Client: My target is a helix-turn-helix transcriptional regulator from Gammaproteobacteria, possibly just one domain of it.

Target sequence: MDIKKVTGDLVRQKRVAKEWTQEKLSSEAGINNRFLQKIEAGHRMPSLLTLFKIATAFGVAPDKLVAPIWKEWQKEPEIQPNS

Starting minibinder, 80 residues: SGELFQFIIPLVGSDKFLENVKEDIKEVKEELKSEKNPEERKELREELRDNEATLRIVEILRRKLGGSIGESKEEEKENQ

In silico complex, binder last:
Amino acid sequence: MDIKKVTGDLVRQKRVAKEWTQEKLSSEAGINNRFLQKIEAGHRMPSLLTLFKIATAFGVAPDKLVAPIWKEWQKEPEIQPNS
Amino acid sequence: SGELFQFIIPLVGSDKFLENVKEDIKEVKEELKSEKNPEERKELREELRDNEATLRIVEILRRKLGGSIGESKEEEKENQ
Repeated sequence: MDIKKVTGDLVRQKRVAKEWTQEKLSSEAGINNRFLQKIEAGHRMPSLLTLFKIATAFGVAPDKLVAPIWKEWQKEPEIQPNS
Repeated sequence: SGELFQFIIPLVGSDKFLENVKEDIKEVKEELKSEKNPEERKELREELRDNEATLRIVEILRRKLGGSIGESKEEEKENQ
């Protein structure tokens, strides 16, 4: 599974659960709307700062947003102390 | 506060995350070659700066975590 797609799907799912448009989320997060569209489409990976901004817009702690993404990333065999 | 460490450390250790940041840098640079809209060009340059800063932060953290056994200073909060 592509990490960008996993990330984009998660952001989209949380946005849709709040019944927000992409424009609403991008406004609340203070990010460019076309950038958000690329993120949700799996065509761009958000930076750590961008993930923080999105988490703040959703009203969640950044760790809660990132944790499911990190779990999907651990499916690859890498040198990781924990899975 | 301390919980941010729990997420930064796995990201620093993920080659997949780093590879995706590098791929995005390449893509943003290519998009800048063809993008004419000044507002979109400004946004692409901000994306580029953010991604390059992420690379630098990850590389610094990897060096400090890899060298923390013998080299890093515990009092350096900027590592976090």

What is the site like?

Consultant: It is mostly helical. The target offers hydrophobic side chains such as M45, L48, V66 and W70, basic ones at K4, R34, K38 and R44, and the acidic D63. Every structure and outcome here is computed, not measured.

Client: Round 1 is F7Y, in the binder's first helix, where F7 rests on target D63 and V66. Is predicted binding up, down or flat?

Consultant: Flat, so the start remains the running best. Y7 lies against target A67 and W70 instead, and binder F17 loses target M45. Either aromatic ring seems acceptable here.

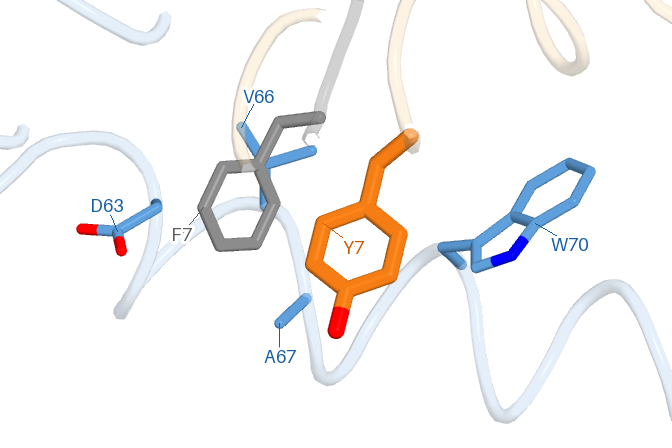
F7Y near target D63, V66, A67 and W70, with the old side chain gray, the new one orange and target residues blue. Here and below, any dashes link polar atoms that lie close in one sampled model; a bond that most other predictions lack is treated as absent in the text.

Client: Round 2 pairs E23Q with E40I. Binder E23, in helix 2, grazes target K4, and E40, in helix 3, forms a salt bridge with target R34. Would this variant improve on the running best?

Consultant: No, it's a predicted setback, with no reliable placement on the target. Removing acids near basic residues probably costs attraction, though neither mutation is isolated.

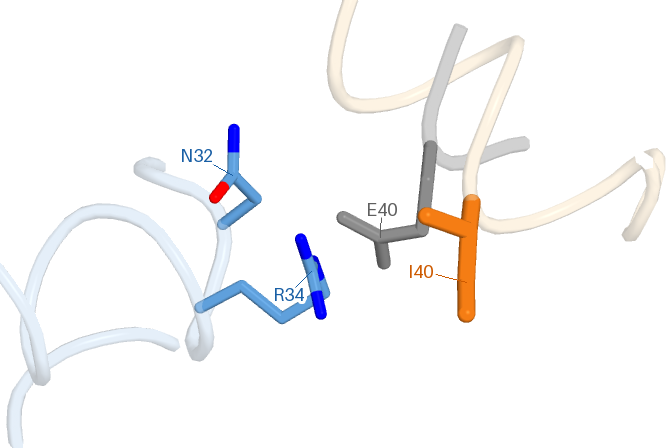
E40I beside target N32 and R34.

Client: Rate round 3, L4M with E27D. Binder L4, in a loop, touches target P62, while E27, in helix 2, pairs with target R44.

Consultant: Most likely neutral for predicted binding, so neither is kept. M4 still meets P62, the shorter D27 has no stable partner, and binder K16 picks up target W73. That particular salt bridge looks dispensable.

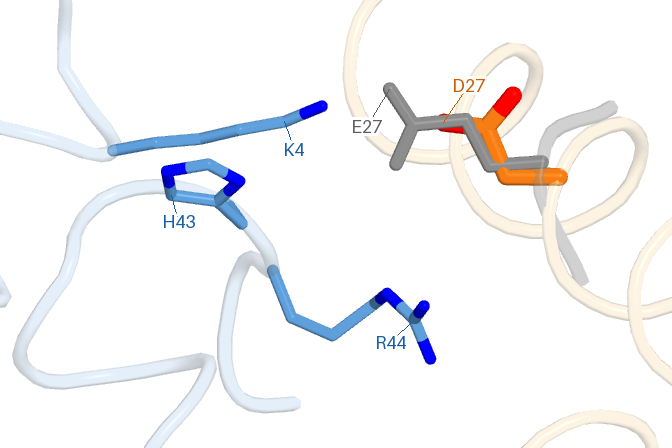
E27D with target K4, H43 and R44.

Client: Round 4 brings E23M and E27R, replacing the binder's acids near target K4 and R44. Which way does binding go?

Consultant: Far down in the prediction, which finds no trustworthy pose. An arginine facing R44 plausibly repels it, but E23M may share the blame.

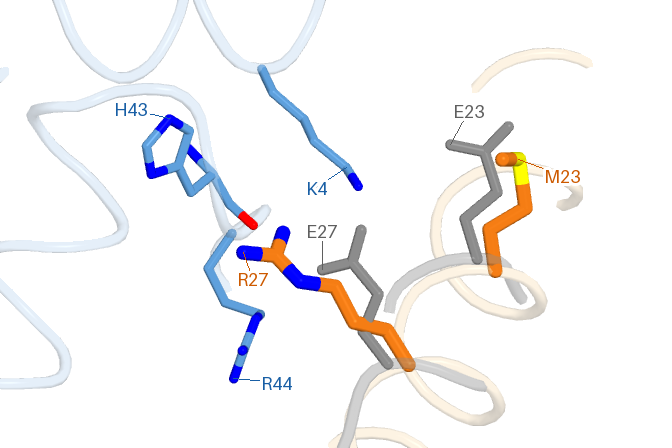
E27R and E23M laid onto the earlier design's pose, near target K4, H43 and R44.

Client: Round 5 is K16M with E47R. Binder K16 pairs with target E76 and makes a backbone hydrogen bond to E78. Binder E47 lies on target F35 and bridges to R44. Is this worth swapping in?

Consultant: No, a large setback is predicted, and the pose is uncertain. Another acid facing R44 becomes basic, which suggests repulsion, although losing the lysine's charge could also matter.

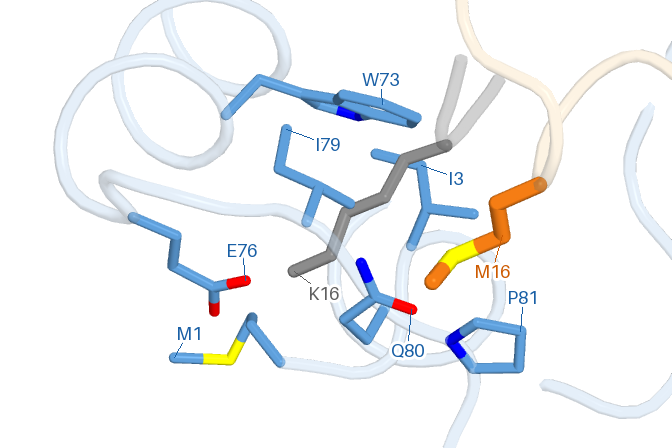
K16M among target I3, W73, E76 and I79.

Client: How do you rate S14E in round 6? This binder loop serine only brushes target W73 and E78.

Consultant: Harmful, the prediction suggests. There is no dependable pose to inspect, so repulsion between the new glutamate and E78 is only a guess.

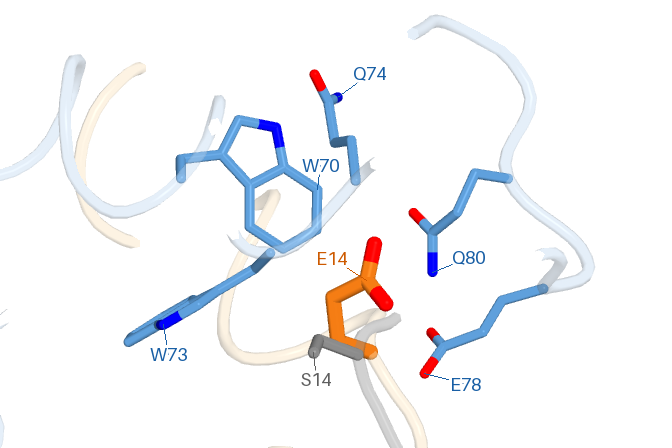
S14E overlaid on the earlier design's pose, near target W70, W73 and E78.

Client: Round 7 combines K16Y and E40Q, at the binder's salt bridges to target E76 and R34. Up, down or flat?

Consultant: Sharply down, as modelled, with no convincing placement. Giving up both charge pairs may explain it. The start is still the running best.

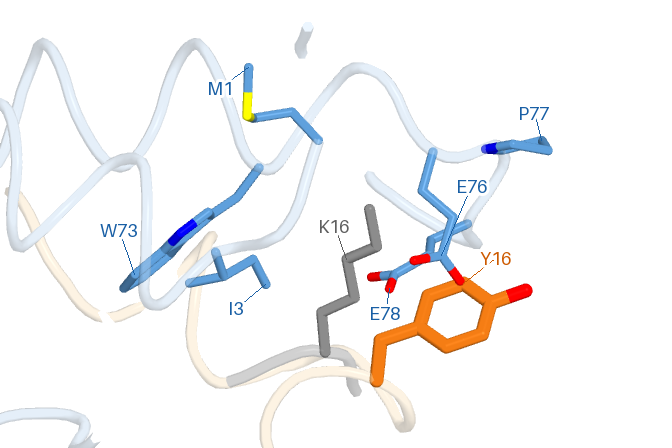
K16Y laid onto the earlier design's pose, beside target I3, W73, E76 and E78.

Client: Round 8 is F17Y with E27D, both in helix 2. Binder F17 sits on target M45, and E27 pairs with target R44. Would the swap help?

Consultant: Yes, a predicted improvement, and both mutations carry forward. Y17 keeps M45, and this time D27 holds R44. Binder F7 gains target W70, and binder K16 gains W73. Since E27D brings no gain in round 3, tyrosine is the likelier contributor, perhaps because it adds a hydrogen-bonding group while preserving the ring, but it is not tested alone.

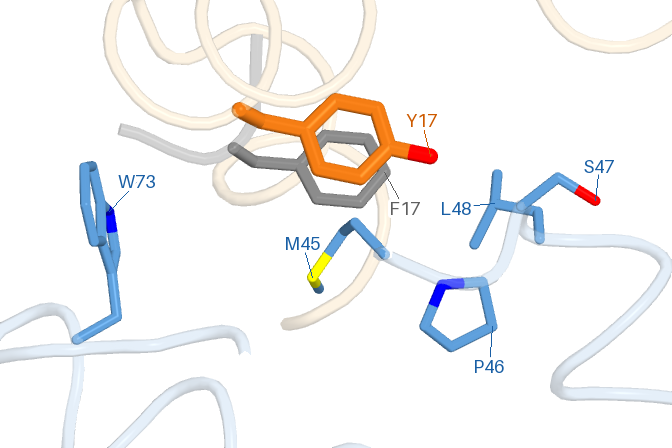
F17Y beside target M45, P46, S47 and L48.

Client: Rate L11F for round 9. In the running best, this helix 1 leucine leans on target W70.

Consultant: Beneficial, by prediction, and it joins the running best. F11 reaches target I3, M45, L51, V66 and I69 as well as W70, and binder T54 gains a hydrogen bond to the target's L48 backbone. The larger ring probably fills a hydrophobic hollow that leucine leaves partly empty.

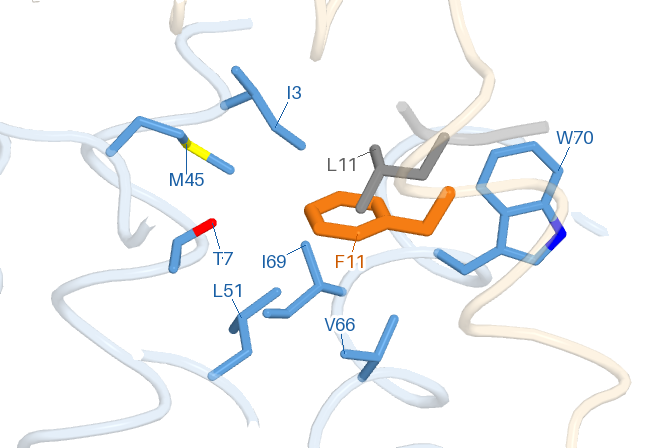
L11F among target I3, M45, L51, V66, I69 and W70.

Client: Round 10 has L4G and T54N. Binder L4 now skims target D63, while T54, in helix 3, touches target L48 and bonds to its backbone. Up, down or flat?

Consultant: Predicted binding is up, and both are kept. N54 retains the bond and rests on target S47, while G4 stays peripheral. Binder F5, I8 and V12 settle onto target F52, L51 and L48, respectively, although binder F11, E31 and E43 give up contacts with M45, K38 and N32. Helix 1 may seat better, through either mutation or both.

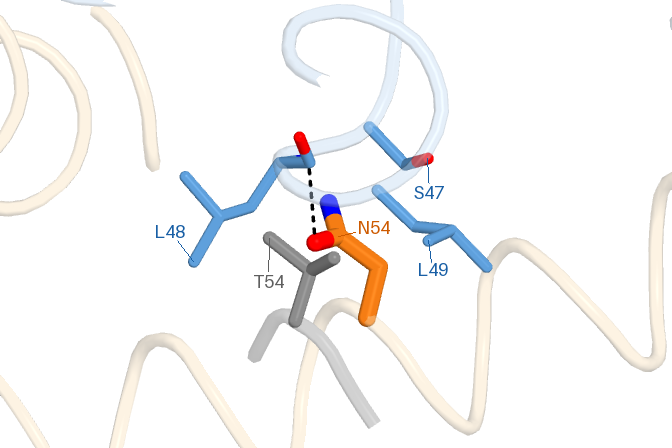
T54N beside target S47, L48 and L49.

Client: Round 11 is F7L with V28T. Binder F7 now covers target D63, A67 and W70, and V28 hardly reaches target R44. Should this replace the running best?

Consultant: No, it's a computed setback. L7 keeps the backbone hydrogen bond to D63 but loses W70, while T28 remains marginal. I suspect the missing aromatic contact, though this pair cannot establish that.

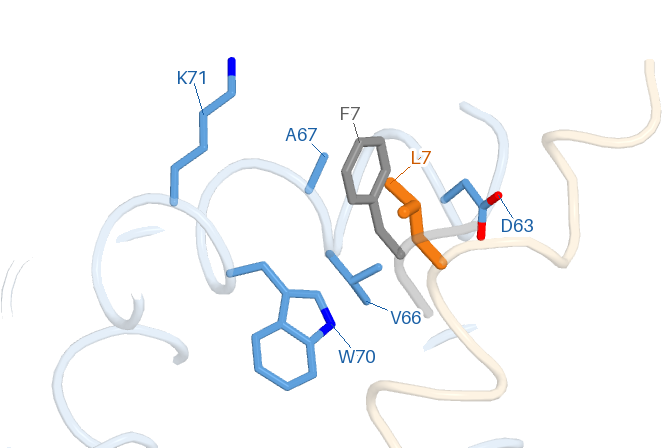
F7L near target D63, A67 and W70.

Client: Rate round 12, K16P with L44D. Binder K16 now lies against target I3 and W73, and L44, in helix 3, grazes target K38 and R44.

Consultant: Expected to be harmful. P16 retains only W73, and D44 finds no lasting contact. Proline may strain helix 2, and aspartate is a poorer helix former than leucine, so either could be responsible.

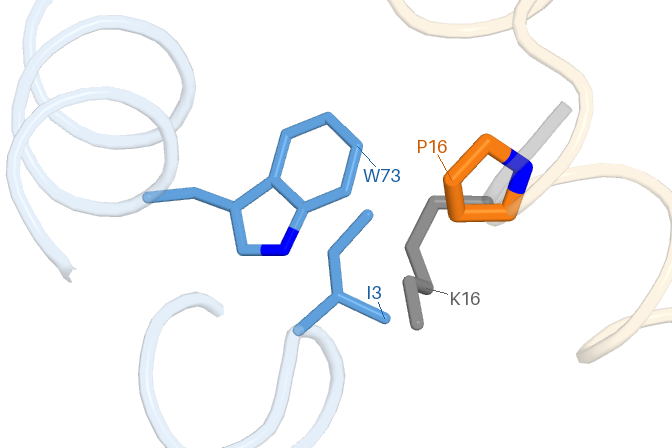
K16P with target I3 and W73.

Client: Round 13 pairs P10F with N54L. Binder P10 sits on target W70, and N54 meets target S47 and the L48 backbone. Where does binding move?

Consultant: Far down, as predicted. F10 still touches W70, but L54 disengages, and binder Q6 and F7 lose their backbone bonds to target D63. Leucine's side chain cannot hydrogen-bond, and replacing proline may shift helix 1. Both could contribute.

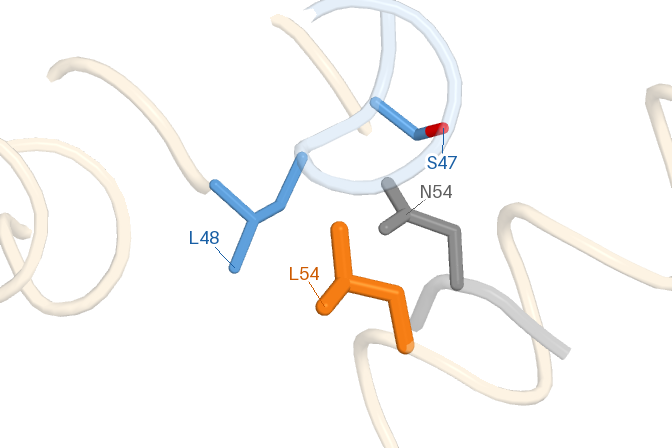
N54L beside target S47 and L48.

Client: Round 14 is Q6E with F7L. Both binder positions make backbone bonds to target D63, and F7 also lies on A67 and W70. Would this be an upgrade?

Consultant: No, a modelled step back. Both bonds survive, as backbone bonds can when side chains change, but L7 again misses W70. Suspicion falls on the mutation shared with round 11.

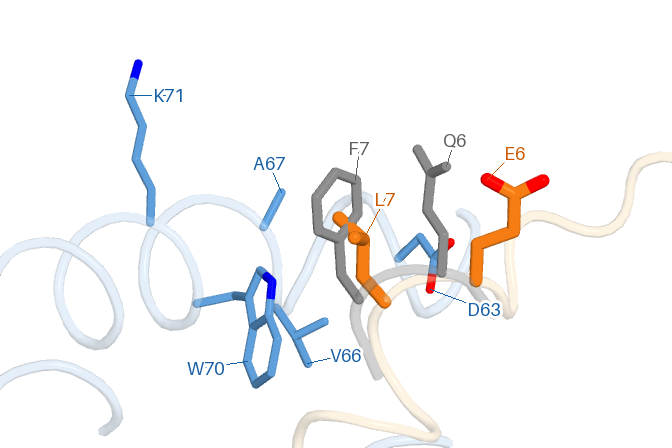
F7L and Q6E near target D63, A67 and W70.

Client: Round 15 is F7L alone, replacing that same ring on target W70. Your rating?

Consultant: Harmful to predicted binding, and now attributable to F7L. The W70 contact goes, and binder I8 loses target P62. New contacts from binder F11 and N20 to target M45 and I3 don't compensate. With tyrosine tolerated earlier, position 7 appears to favor an aromatic ring.

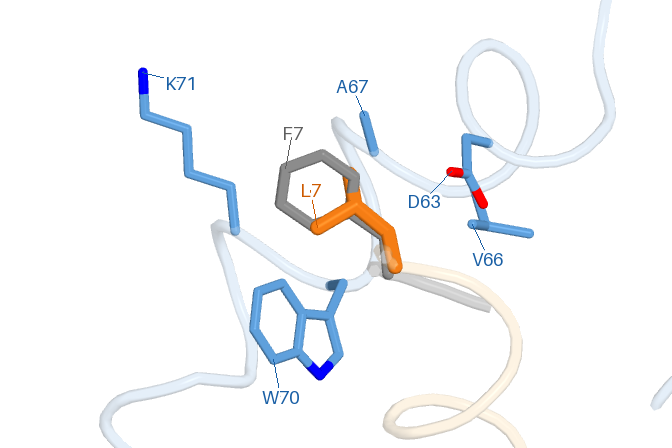
F7L among target D63, V66, A67 and W70.

Client: Round 16 is N20A, in helix 2, where the asparagine touches target K4 and M45. Up, down or flat?

Consultant: Flat in the prediction, so N20 stays. Alanine keeps both contacts, suggesting the amide isn't essential. Binder F11 regains target M45, while binder Y17 loses a hydrogen bond to the target's L48 backbone.

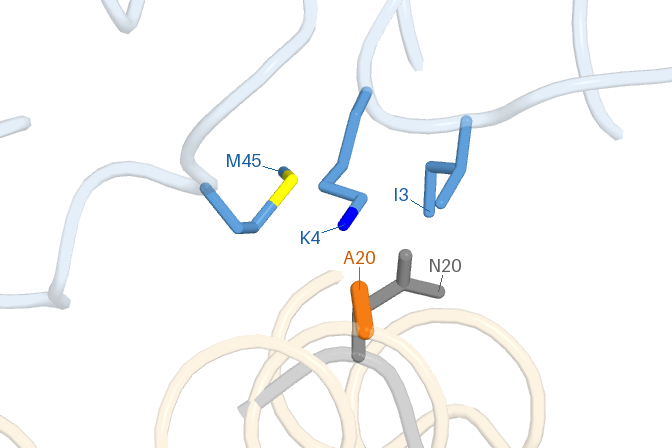
N20A beside target I3, K4 and M45.

Client: Round 17 takes L44D alone, at the fringe of target K38 and R44. Would it beat the running best?

Consultant: No, a predicted setback, so round 12 need not reflect the proline. D44 makes no stable target contact despite the nearby positive charges. Binder E43 loses its hydrogen bond to target N32, while binder E47 gains packing on R44. The contacts explain little; leucine may support the binder's own fold.

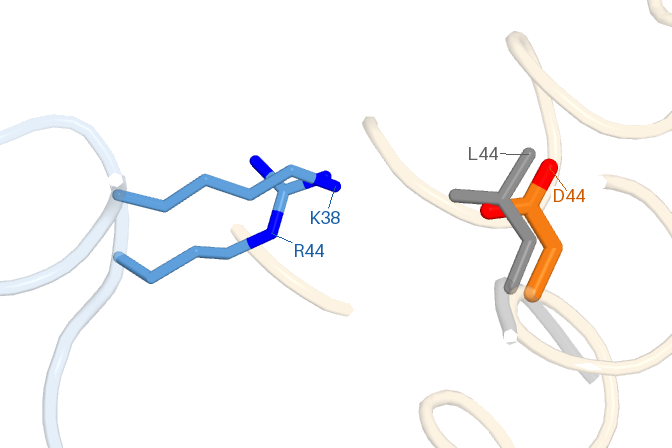
L44D near target K38 and R44.

Client: Rate round 18, E43W with N54T. Binder E43 bonds to target N32 and pairs with R34, while N54 engages target S47 and L48.

Consultant: Most likely harmful, as computed. W43 lies on target I31 and N32 without the salt bridge. T54 keeps the backbone bond, but the packing that binder F5, I8 and V12 gain in round 10 disappears. That hints that asparagine helps seat the binder, though E43W clouds the comparison.

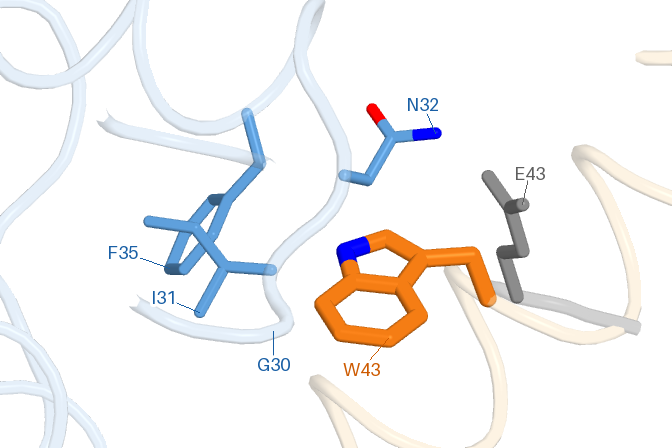
E43W near target I31, N32 and F35, with the old binder laid onto the new pose.

Client: Round 19 is K16Y with D24Y. Binder K16 touches target I3 and W73. Binder D24 pairs with target K4, rests on R44 and bonds to the M45 backbone. Up, down or flat?

Consultant: Steeply down in the prediction, with no credible pose. A bulky, neutral ring probably cannot replace that aspartate's polar network. However, K16Y also appears in round 7's large drop, so the cause stays open.

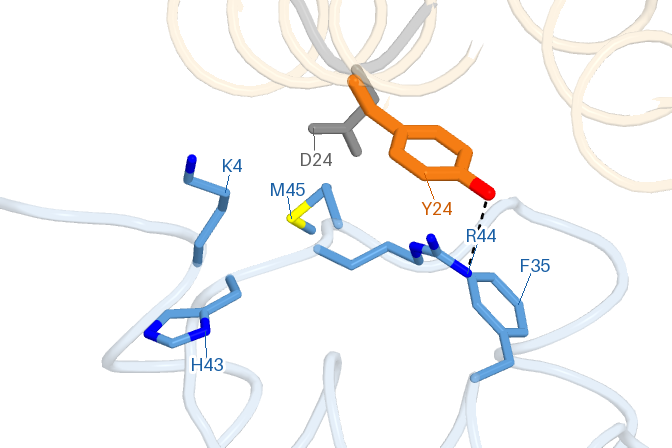
D24Y among target K4, R44 and M45.

Client: Which design is best overall?

Consultant: The one from round 10, carrying L4G, L11F, F17Y, E27D and T54N. It is predicted to bind far better than the start, with a confidently modelled interface.

Its sequence: SGEGFQFIIPFVGSDKYLENVKEDIKDVKEELKSEKNPEERKELREELRDNEANLRIVEILRRKLGGSIGESKEEEKENQ

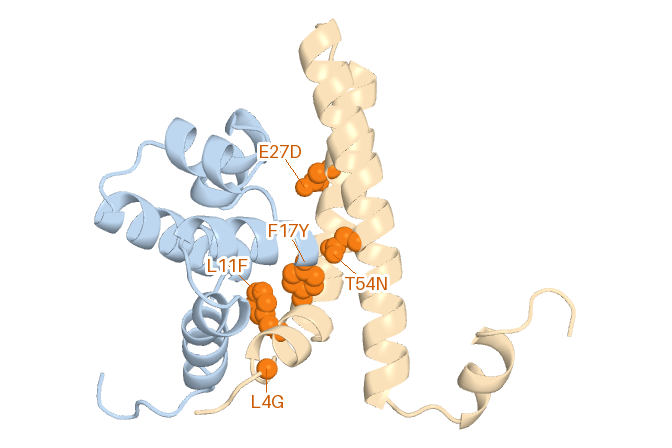
The whole final complex, with the target pale blue, the binder pale orange and side chains that differ from the start as orange spheres.

Client: What does this target want from a binder?

Consultant: The predictions favor a hydrophobic first helix, with an aromatic ring at binder position 7 against target W70, phenylalanine at 11 among target I3, L51, V66 and I69, and binder I8 and V12 over target L48. They also favor designs with hydrogen-bonding side chains at the edge of that patch: binder Y17 reaches the target backbone at P46 and L48, and binder N54 reaches it at L48.

Acids appear to suit the basic surface. Binder E23 and D24 face target K4, E40 and E43 face R34, and E31 and E47 face R44, though the evidence comes from paired mutations. Binder position 20 tolerates alanine, and 27 takes either acid.

The predictions argue against leucine at 7, glutamate at 14 and aspartate at 44. Less cleanly, they disfavor leucine at 54, replacing K16, and neutralizing or reversing the binder's interface acids.